The target is a BRCT domain-containing protein from Elopomorpha.

Target sequence: MTSMSIDRQDTVLQVVSSLGGFSLAEAVGVGTTHVVTGRPRRTLSVLLGIARGCWILSFEWILCCLEEGRWVSEEPYELSDHFPAASICRLQQHLSAGEHQQDLFSDQPVMFVSPQSQPPTRSLAELIQLCGGTVCKTVRQAGICIGFHKGKKPQGTRSLSEQWVLDCLTHLKELPYDNYDLDRKSE

Starting minibinder sequence: LSEADSRRLQRLFNRYVRLEQQHFAAMAAGDERAAVRYRAMVVRTRFQMLRILKKAEPVFLQPN

The predicted pose of the binder on its target:
């Protein structure tokens, strides 16, 4: 009780420090196993966690761990209703002992991500690559351009909204291009 | 979290721990009426904490 800092730590950090076994990371990365969130919003961090097969959990898990004085089962706190892909990707990682590579985009053409992409280009490219897609450095090499691109692109190269990538991952499904086609909307 | 929300969360956390201790003590003493009251207070305090935590940024855990 008296060992907790009011000014520098929140309750989650205090629970993790008390129970041990984990450390807090600044961002989702290769070592991350749990993404814990209060609002089930589709943020970049949540999507990166899904693609890496992390547990995507409500903060209720932390409070139950505090009550029990131990790390309790994650499954009851998984946000699978909001993110259908979350439990699937997590289970695939567990069944493969962490060796599973998502292949959601493995059959898609090479993708170029617009420099003006939202989420930012590097983050969206990471997401595509975690899901088995191939990202290229120039639009000349691309069969698909993600995000708005003002310049010339190869004949036949399709422009899709960033939302296509995000929606496909959220549901772990290759969605049709139709509702994401930027070239039609620019007409 | 705001500094105000963080301070409130810390006060709720301290209250939660005290109420859990009182609930455990009531259970150990066989005082069923007190145990029910303290459990209700624990549950309420837990929901108040969760309401604040829902505003917090996500946290990312990795095994040591």
């Amino acid at each position: 009780m008296t060992s907790m800092s009011i000014d520098r730590q929140d309750t989650v950090l205090q629970v993790v420090s008390s129970l041990g076994g984990f450390s807090l990371a600044e961002a989702v990365g290769v070592g991350t196993t749990h993404v814990v969130t209060g609002r089930p919003r589709r943020t970049l961090s949540v999507l990166l966690g899904i693609a890496r097969g992390c547990w995507i959990l409500s903060f209720e898990w932390i409070l139950c761990c505090l009550e029990e004085g131990r790390w309790v089962s994650e499954e009851p706190y998984e946000l699978s209703d909001h993110f259908p892909a979350a439990s699937i990707c997590r289970l695939q990682q567990h069944l493969s002992a962490g060796e599973h590579q998502q292949d959601l985009f493995s059959d898609q053409p090479v993708m170029f991500v617009s420099p003006q992409s939202q989420p930012p280009t590097r983050s969206l490219a990471e997401l595509i690559q975690l899901c088995g897609g191939t990202v290229c450095k120039t639009v000349r090499q691309a069969g698909i351009c993600i995000g708005f691109h003002k310049g010339k692109k190869p004949q036949g190269t399709r422009s899709l909204s960033e939302q296509w990538v995000l929606d496909c991952l959220t549901h772990l499904k290759e969605l049709p291009y139709d509702n994401y086609d930027l070239d039609r909307k620019s007409e | 979290l705001s500094e105000a929300d963080s301070r409130r969360l810390q006060r709720l956390f301290n209250r939660y721990v005290r109420l859990e201790q009182q609930h455990f003590a009531a259970m150990a003493a066989g005082d069923e009426r007190a145990a029910v009251r303290y459990r209700a207070m624990v549950v309420r305090t837990r929901f108040q904490m969760l309401r604040i935590l829902k505003k917090a940024e996500p946290v990312f855990l990795q095994p040591n």

All structures and binding effects described here are predicted by computation, and none has been measured.

## Variant 1: Leu53→Arg and Glu57→Asp

With Leu53→Arg and Glu57→Asp, the binder ranks far worse than the starting design, which remains the baseline. Leu53, in the binder's second helix, rests against target Phe59 and Leu63, while loop residue Glu57 only grazes target Phe59. The variant cannot be placed reliably on the target. A charge on this hydrophobic patch is a plausible cause, though the swaps are not tested separately.

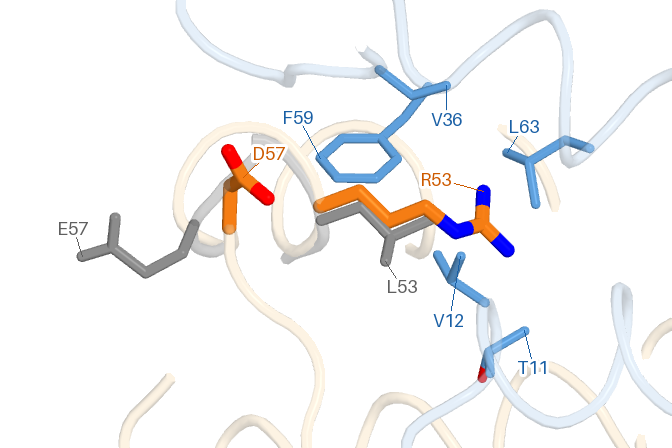
Leu53→Arg and Glu57→Asp overlaid on the baseline pose near target Phe59 and Leu63, with old side chains gray, new ones orange and target residues blue. Each close-up shows one of several predicted models, with close polar atoms joined by dashes; only those that persist from model to model count as bonds in the text.

## Variant 2: Leu53→Thr

Leu53→Thr alone sharply decreases predicted affinity. Again no dependable binding mode emerges. Threonine is shorter and more polar than leucine, which suggests that position 53 needs a sizeable nonpolar surface to cover target Phe59 and Leu63.

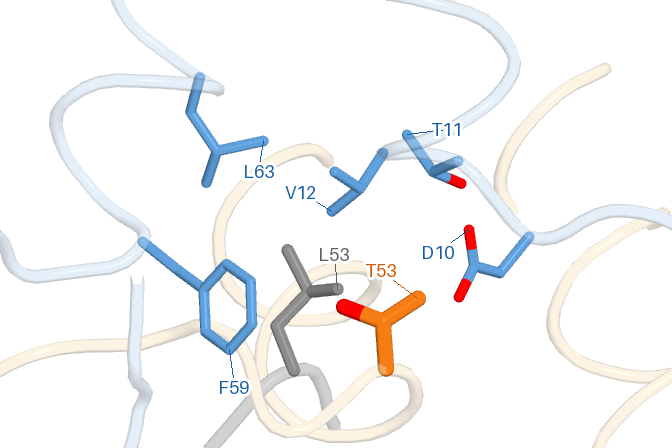
Leu53→Thr overlaid on the baseline pose beside target Val12, Phe59 and Leu63.

## Variant 3: Phe13→Leu and Phe60→Val

Combining Phe13→Leu with Phe60→Val gives a variant that greatly underperforms in silico. In the baseline, Phe13 on the first helix touches target Thr11 and Leu66, and Phe60 on the binder's strand spreads over target Ala25 through Val28, Val35 and Ser45. Both swaps replace a ring with a smaller side chain, but the modelled complex is too uncertain to show which matters.

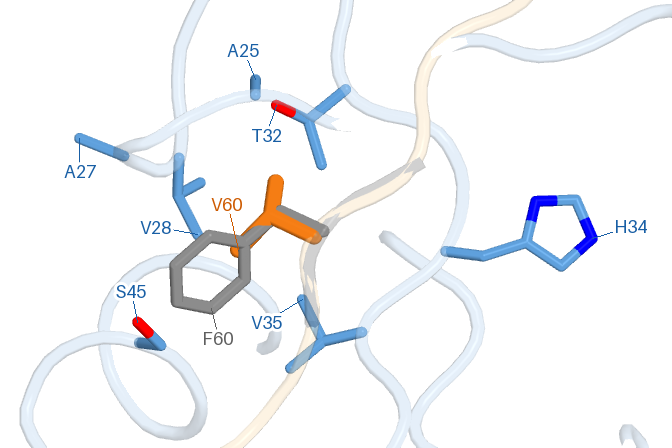
Phe60→Val among target Ala25, Ala27, Val28, Val35 and Ser45.

## Variant 4: Phe24→Arg and Lys54→Glu

Phe24→Arg and Lys54→Glu together are predicted to strengthen binding greatly, and both enter the baseline. On the first helix, Phe24 has no lasting contact with the target, whereas Arg24 donates a hydrogen bond to the backbone of target Glu67. On the second helix, Lys54 leans against target Gly38, while Glu54 forms a backbone hydrogen bond with target Arg39. Elsewhere, the binder's own Arg39 gains a salt bridge to target Glu67.

Each new charge is opposite to that of its target neighbour, so either swap, or both, could account for the gain.

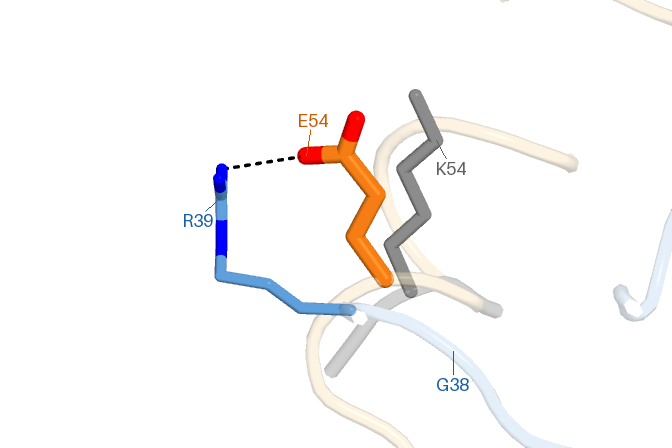
Lys54→Glu next to target Gly38 and Arg39.

## Variant 5: Gln10→Ile

After Gln10→Ile in the first helix, the design ranks far worse. The glutamine hydrogen-bonds to target Thr11 and Gln14. The isoleucine side chain cannot make such bonds and merely brushes target Asp7, so it appears to give up polar contacts with little in return.

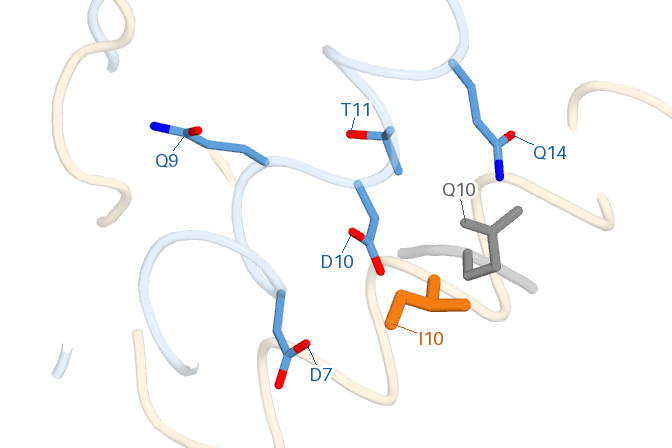
Gln10→Ile near target Asp7, Thr11 and Gln14.

## Variant 6: Tyr16→Leu and Arg46→Val

Swapping Tyr16→Leu on the first helix and Arg46→Val on the second decreases predicted affinity. Leu16 keeps tyrosine's contact with target Leu66 but loses its hydrogen bond to target Glu67. Val46 touches target Leu63, in place of arginine's salt bridges to target Glu60 and Glu67. Nonpolar contact seems a poor substitute for pairing with these acids, although the cost of each swap is unknown.

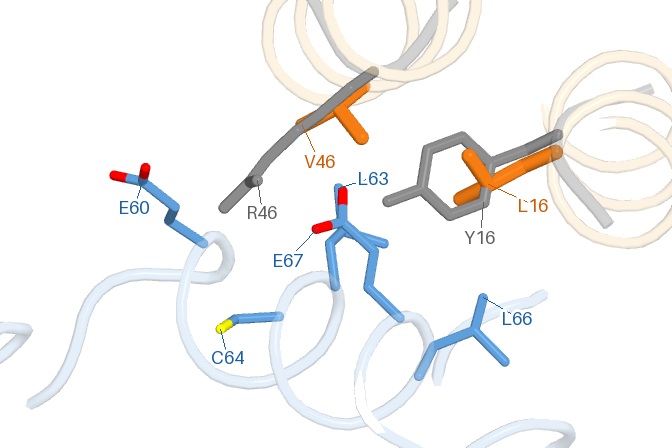
Arg46→Val and Tyr16→Leu facing target Glu60, Leu63, Leu66 and Glu67.

## Variant 7: Leu61→Tyr

Leu61→Tyr is predicted to weaken binding severely. This strand leucine nestles among target Phe22, Leu24, His34, Trp61 and Trp71, while its backbone pairs with target Thr33 and His34. The tyrosine variant has no trustworthy placement. Its larger ring and polar hydroxyl probably fit this mostly hydrophobic pocket poorly.

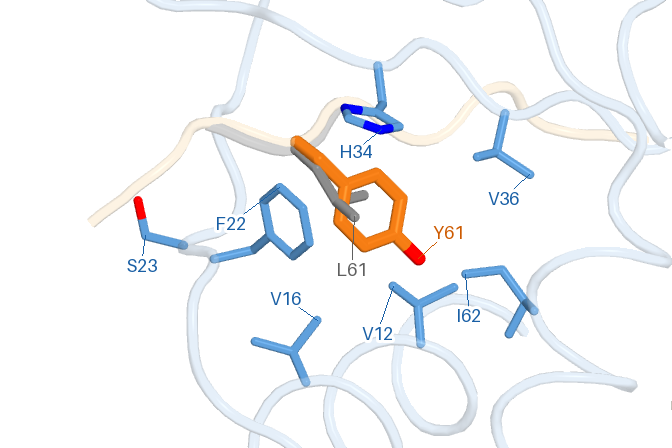
Leu61→Tyr surrounded by target Val16, Phe22, His34 and Val36.

## Variant 8: Leu53→Tyr and Phe60→Val

The variant carrying Leu53→Tyr and Phe60→Val outperforms the baseline in silico, and both swaps are kept. Where Leu53 contacts target Phe59, Tyr53 also reaches target Val12 and Leu63 and hydrogen-bonds to target Thr11. Val60 preserves the backbone bond to target Ala25 and still meets target Ala27 and Val28, exchanging target Glu26, Val35 and Ser45 for Thr32.

Tyrosine may help by covering the hydrophobic patch while offering a hydroxyl at its edge, but the pairing leaves the credit open. Since valine is tolerated at position 60 here, Phe13→Leu becomes the likelier problem in variant 3.

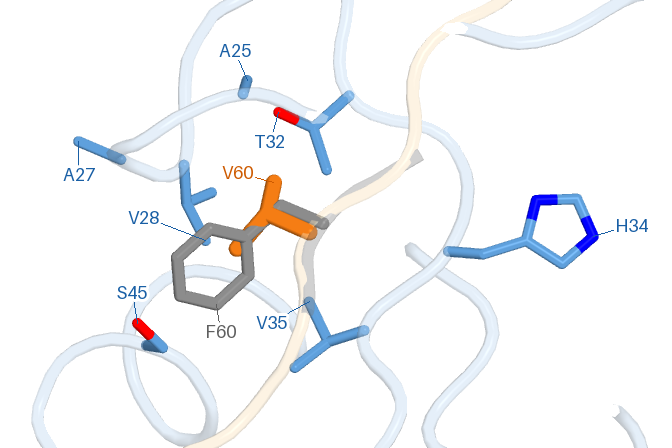
Phe60→Val beside target Ala25, Ala27, Val28 and Thr32.

## Variant 9: Arg24→Trp

With Arg24→Trp, the binder ranks worse. Arginine's hydrogen bond to the backbone of target Glu67 disappears, and tryptophan finds no stable contact, much like the original phenylalanine. This position apparently benefits more from a long, flexible, positively charged donor than from aromatic bulk.

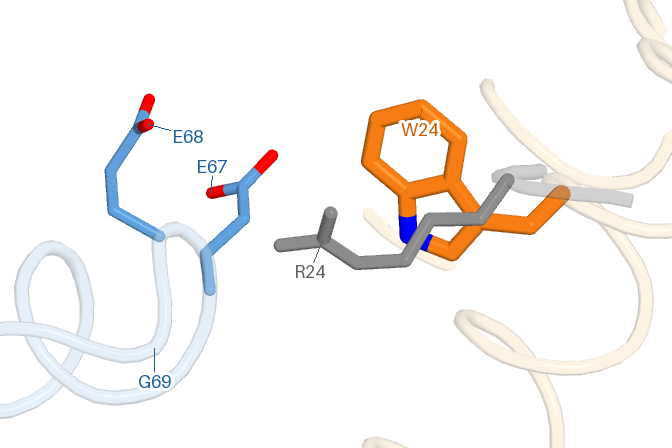
Arg24→Trp near target Glu67, Glu68 and Gly69.

## Variant 10: Phe13→Leu and Arg39→Lys

When the binder takes Phe13→Leu and Arg39→Lys, predicted affinity decreases steeply. Lys39, on the second helix, retains the salt bridge to target Glu67. Leu13 still touches target Thr11 and Gln14 but loses the ring's contacts with target Val15 and Leu66. That lost hydrophobic coverage is the more likely cause and agrees with variant 3, though neither variant isolates it.

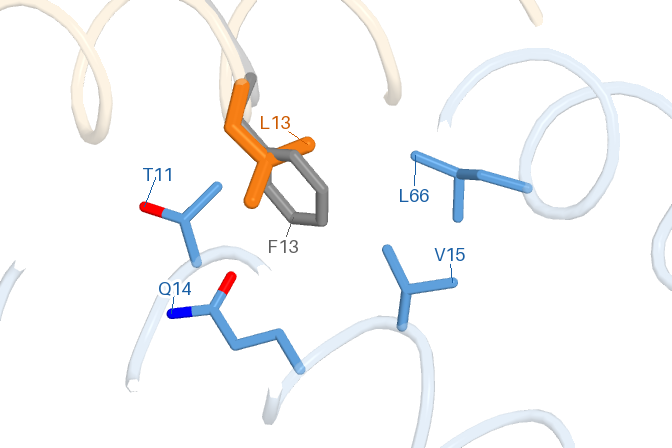
Phe13→Leu among target Thr11, Gln14, Val15 and Leu66.

## Variant 11: Leu9→Tyr and Tyr53→Asn

The pair Leu9→Tyr and Tyr53→Asn underperforms in silico by a wide margin. In the baseline, Leu9 on the first helix lies against target Thr11, and Tyr53 covers target Val12, Phe59 and Leu63. The new contacts cannot be modelled with confidence. Small, polar asparagine may fall short as threonine does at position 53, and a bulkier residue at position 9 could add to the loss.

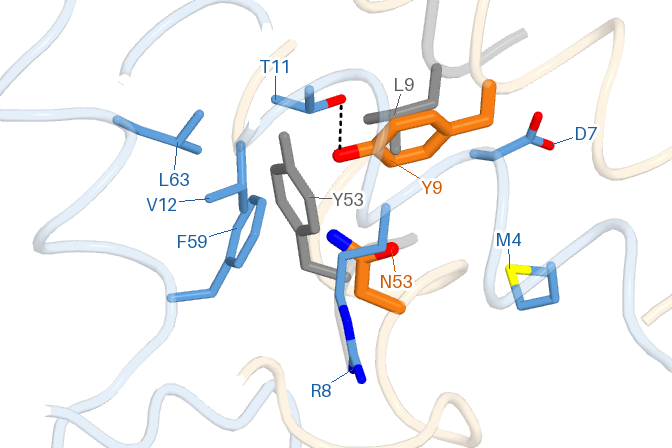
Tyr53→Asn and Leu9→Tyr near target Thr11, Val12, Phe59 and Leu63.

## Variant 12: Leu50→Lys

Leu50→Lys ranks far worse than the baseline. From the second helix, leucine presses against target Phe59, Glu60 and Leu63, whereas lysine hardly reaches Glu60. Binder Tyr53 also shifts its hydrogen bond from target Thr11 to Glu60, and binder Arg39 loses its salt bridge. Despite the nearby acid, position 50 seems to serve as a hydrophobic anchor that keeps other contacts aligned.

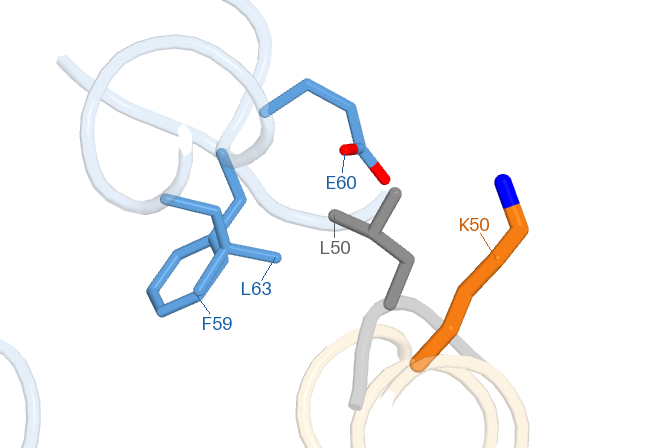
Leu50→Lys opposite target Phe59, Glu60 and Leu63.

## Variant 13: Glu20→His and Val59→Leu

Together, Glu20→His and Val59→Leu are predicted to weaken binding greatly. On the first helix, His20 removes a negative charge close to target Glu67 and hydrogen-bonds to that residue's backbone. On the strand, Leu59 keeps valine's contacts with target Val12, Leu24 and Phe59 and adds packing against its backbone partner, target Val36. Binder Leu9 loses touch with target Thr11, but the local changes look favorable, so the contacts do not readily explain the result.

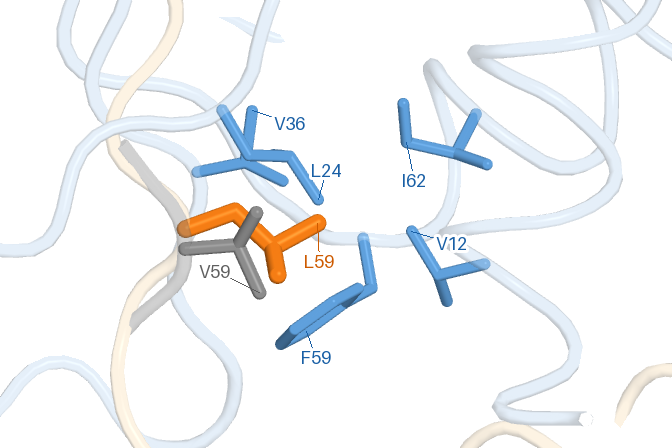
Val59→Leu among target Val12, Leu24, Val36 and Phe59.

## Variant 14: Arg24→His and Glu54→Arg

Following Arg24→His and Glu54→Arg, predicted affinity decreases. The shorter histidine loses the hydrogen bond to the backbone of target Glu67. Arg54 keeps the backbone bond to target Arg39 but brings a positive charge close to it. Both the lost bond and the repulsion may contribute.

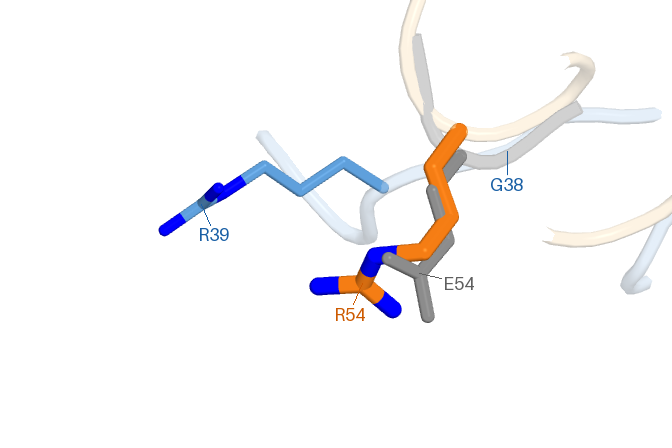
Glu54→Arg next to target Gly38 and Arg39.

## Variant 15: Glu20→Ile

Glu20→Ile increases predicted affinity and joins the baseline. Glutamate sits against target Glu67, a like charge, while isoleucine keeps that contact and extends to target Leu66. Along the same helix, binder Tyr16 gains packing with target Leu63 and Glu67, and binder Arg24 adds a bond to the backbone of target Leu66. Removing repulsion while adding nonpolar surface probably lets the helix settle more closely.

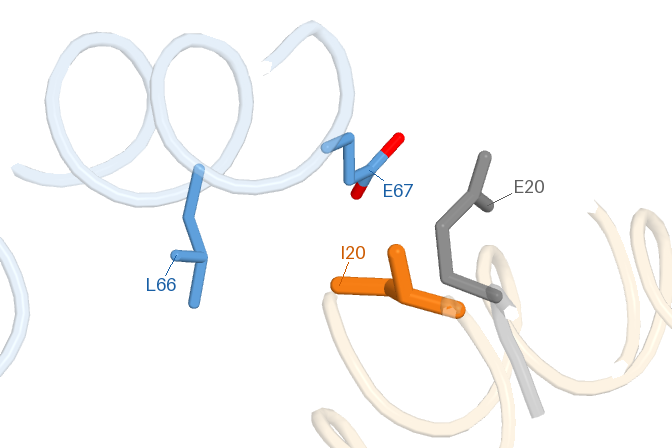
Glu20→Ile beside target Leu66 and Glu67.

## Variant 16: Leu9→Thr and Ile20→Lys

With Leu9→Thr and Ile20→Lys, the design heavily underperforms in silico. Thr9 retains little of leucine's contact with target Thr11. Lys20 touches target Glu67 without forming a salt bridge and gives up target Leu66, while binder Arg24 loses its bonds to the target backbone. Both swaps reduce hydrophobic contact, which may outweigh any attraction between opposite charges.

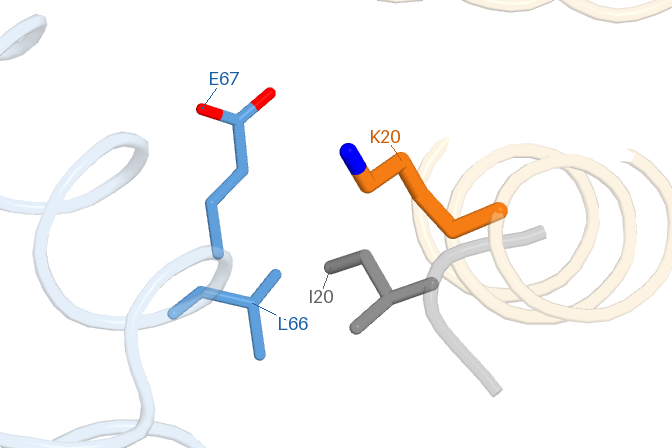
Ile20→Lys beside target Leu66 and Glu67.

## Variant 17: Tyr53→Leu and Gln62→Pro

Tyr53→Leu combined with Gln62→Pro ranks worse. Leu53 keeps only target Phe59, losing target Val12, Leu63 and the hydrogen bond to Thr11. On the strand, Pro62 maintains the backbone bond to target Ser23 and adds contact with target Ala25, although binder Leu61 loses touch with target Trp61. The result fits a preference for tyrosine at position 53, but proline could share the cost.

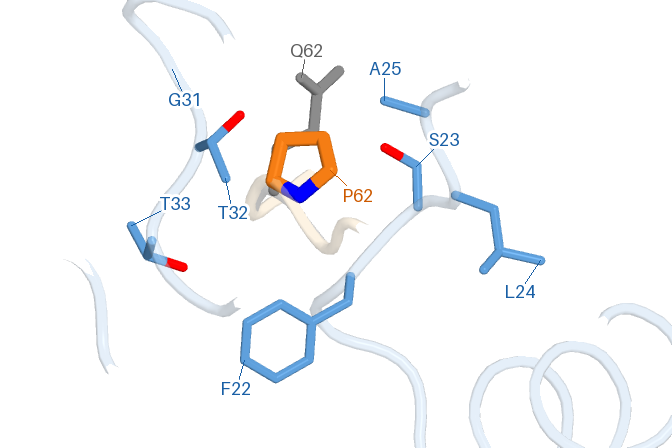
Gln62→Pro alongside target Ser23, Leu24 and Ala25.

## Variant 18: Gln10→Tyr

Gln10→Tyr leaves predicted affinity essentially unchanged, and the baseline keeps glutamine. The hydrogen bond to target Gln14 gives way to contact between tyrosine and target Gln9. Unlike isoleucine, tyrosine seems to recover about as much as it loses.

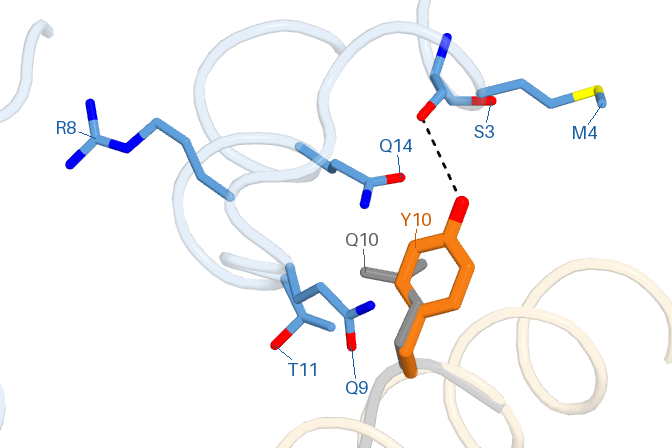
Gln10→Tyr near target Gln9, Thr11 and Gln14.

## The overall best design

Variant 15 is the best design and ranks far better than the start. It carries Glu20→Ile, Phe24→Arg, Leu53→Tyr, Lys54→Glu and Phe60→Val.

Final sequence: LSEADSRRLQRLFNRYVRLIQQHRAAMAAGDERAAVRYRAMVVRTRFQMLRIYEKAEPVVLQPN

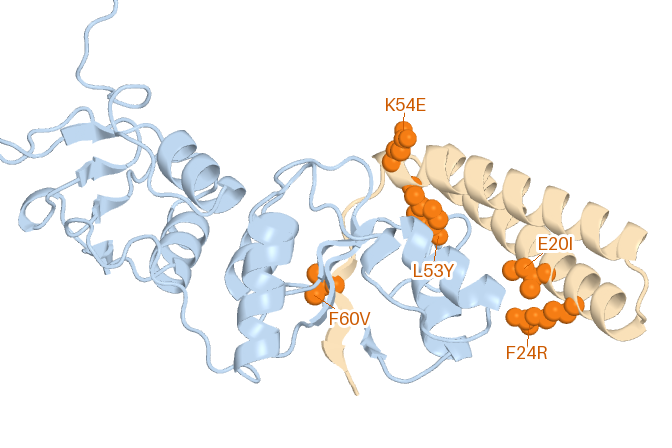
The final complex, with the target pale blue, the binder pale orange and side chains that differ from the start as orange spheres.

## What this target wants from a binder

The predictions favor hydrophobic coverage of target Phe59, Leu63 and Leu66, supplied by binder Leu50 and Tyr53 on one helix and Phe13 and Ile20 on the other, with Leu9 against target Thr11. Around this core they favor complementary polar groups: binder Tyr16, Arg24, Arg39 and Arg46 toward the acidic surface of target Glu60 and Glu67, and binder Glu54 beside target Arg39. Binder position 10 accepts glutamine or tyrosine.

The binder's strand pairs with the target backbone and fares best with Val59 and a pocket-filling Leu61, while position 60 tolerates valine. The predictions argue against charged or small polar residues at binder position 53, lysine at 50, tyrosine at 61, isoleucine at 10, rings at 24 and like charges facing each other. Even conservative swaps at binder positions 13 and 59 deserve caution, since every variant containing one ranks far worse.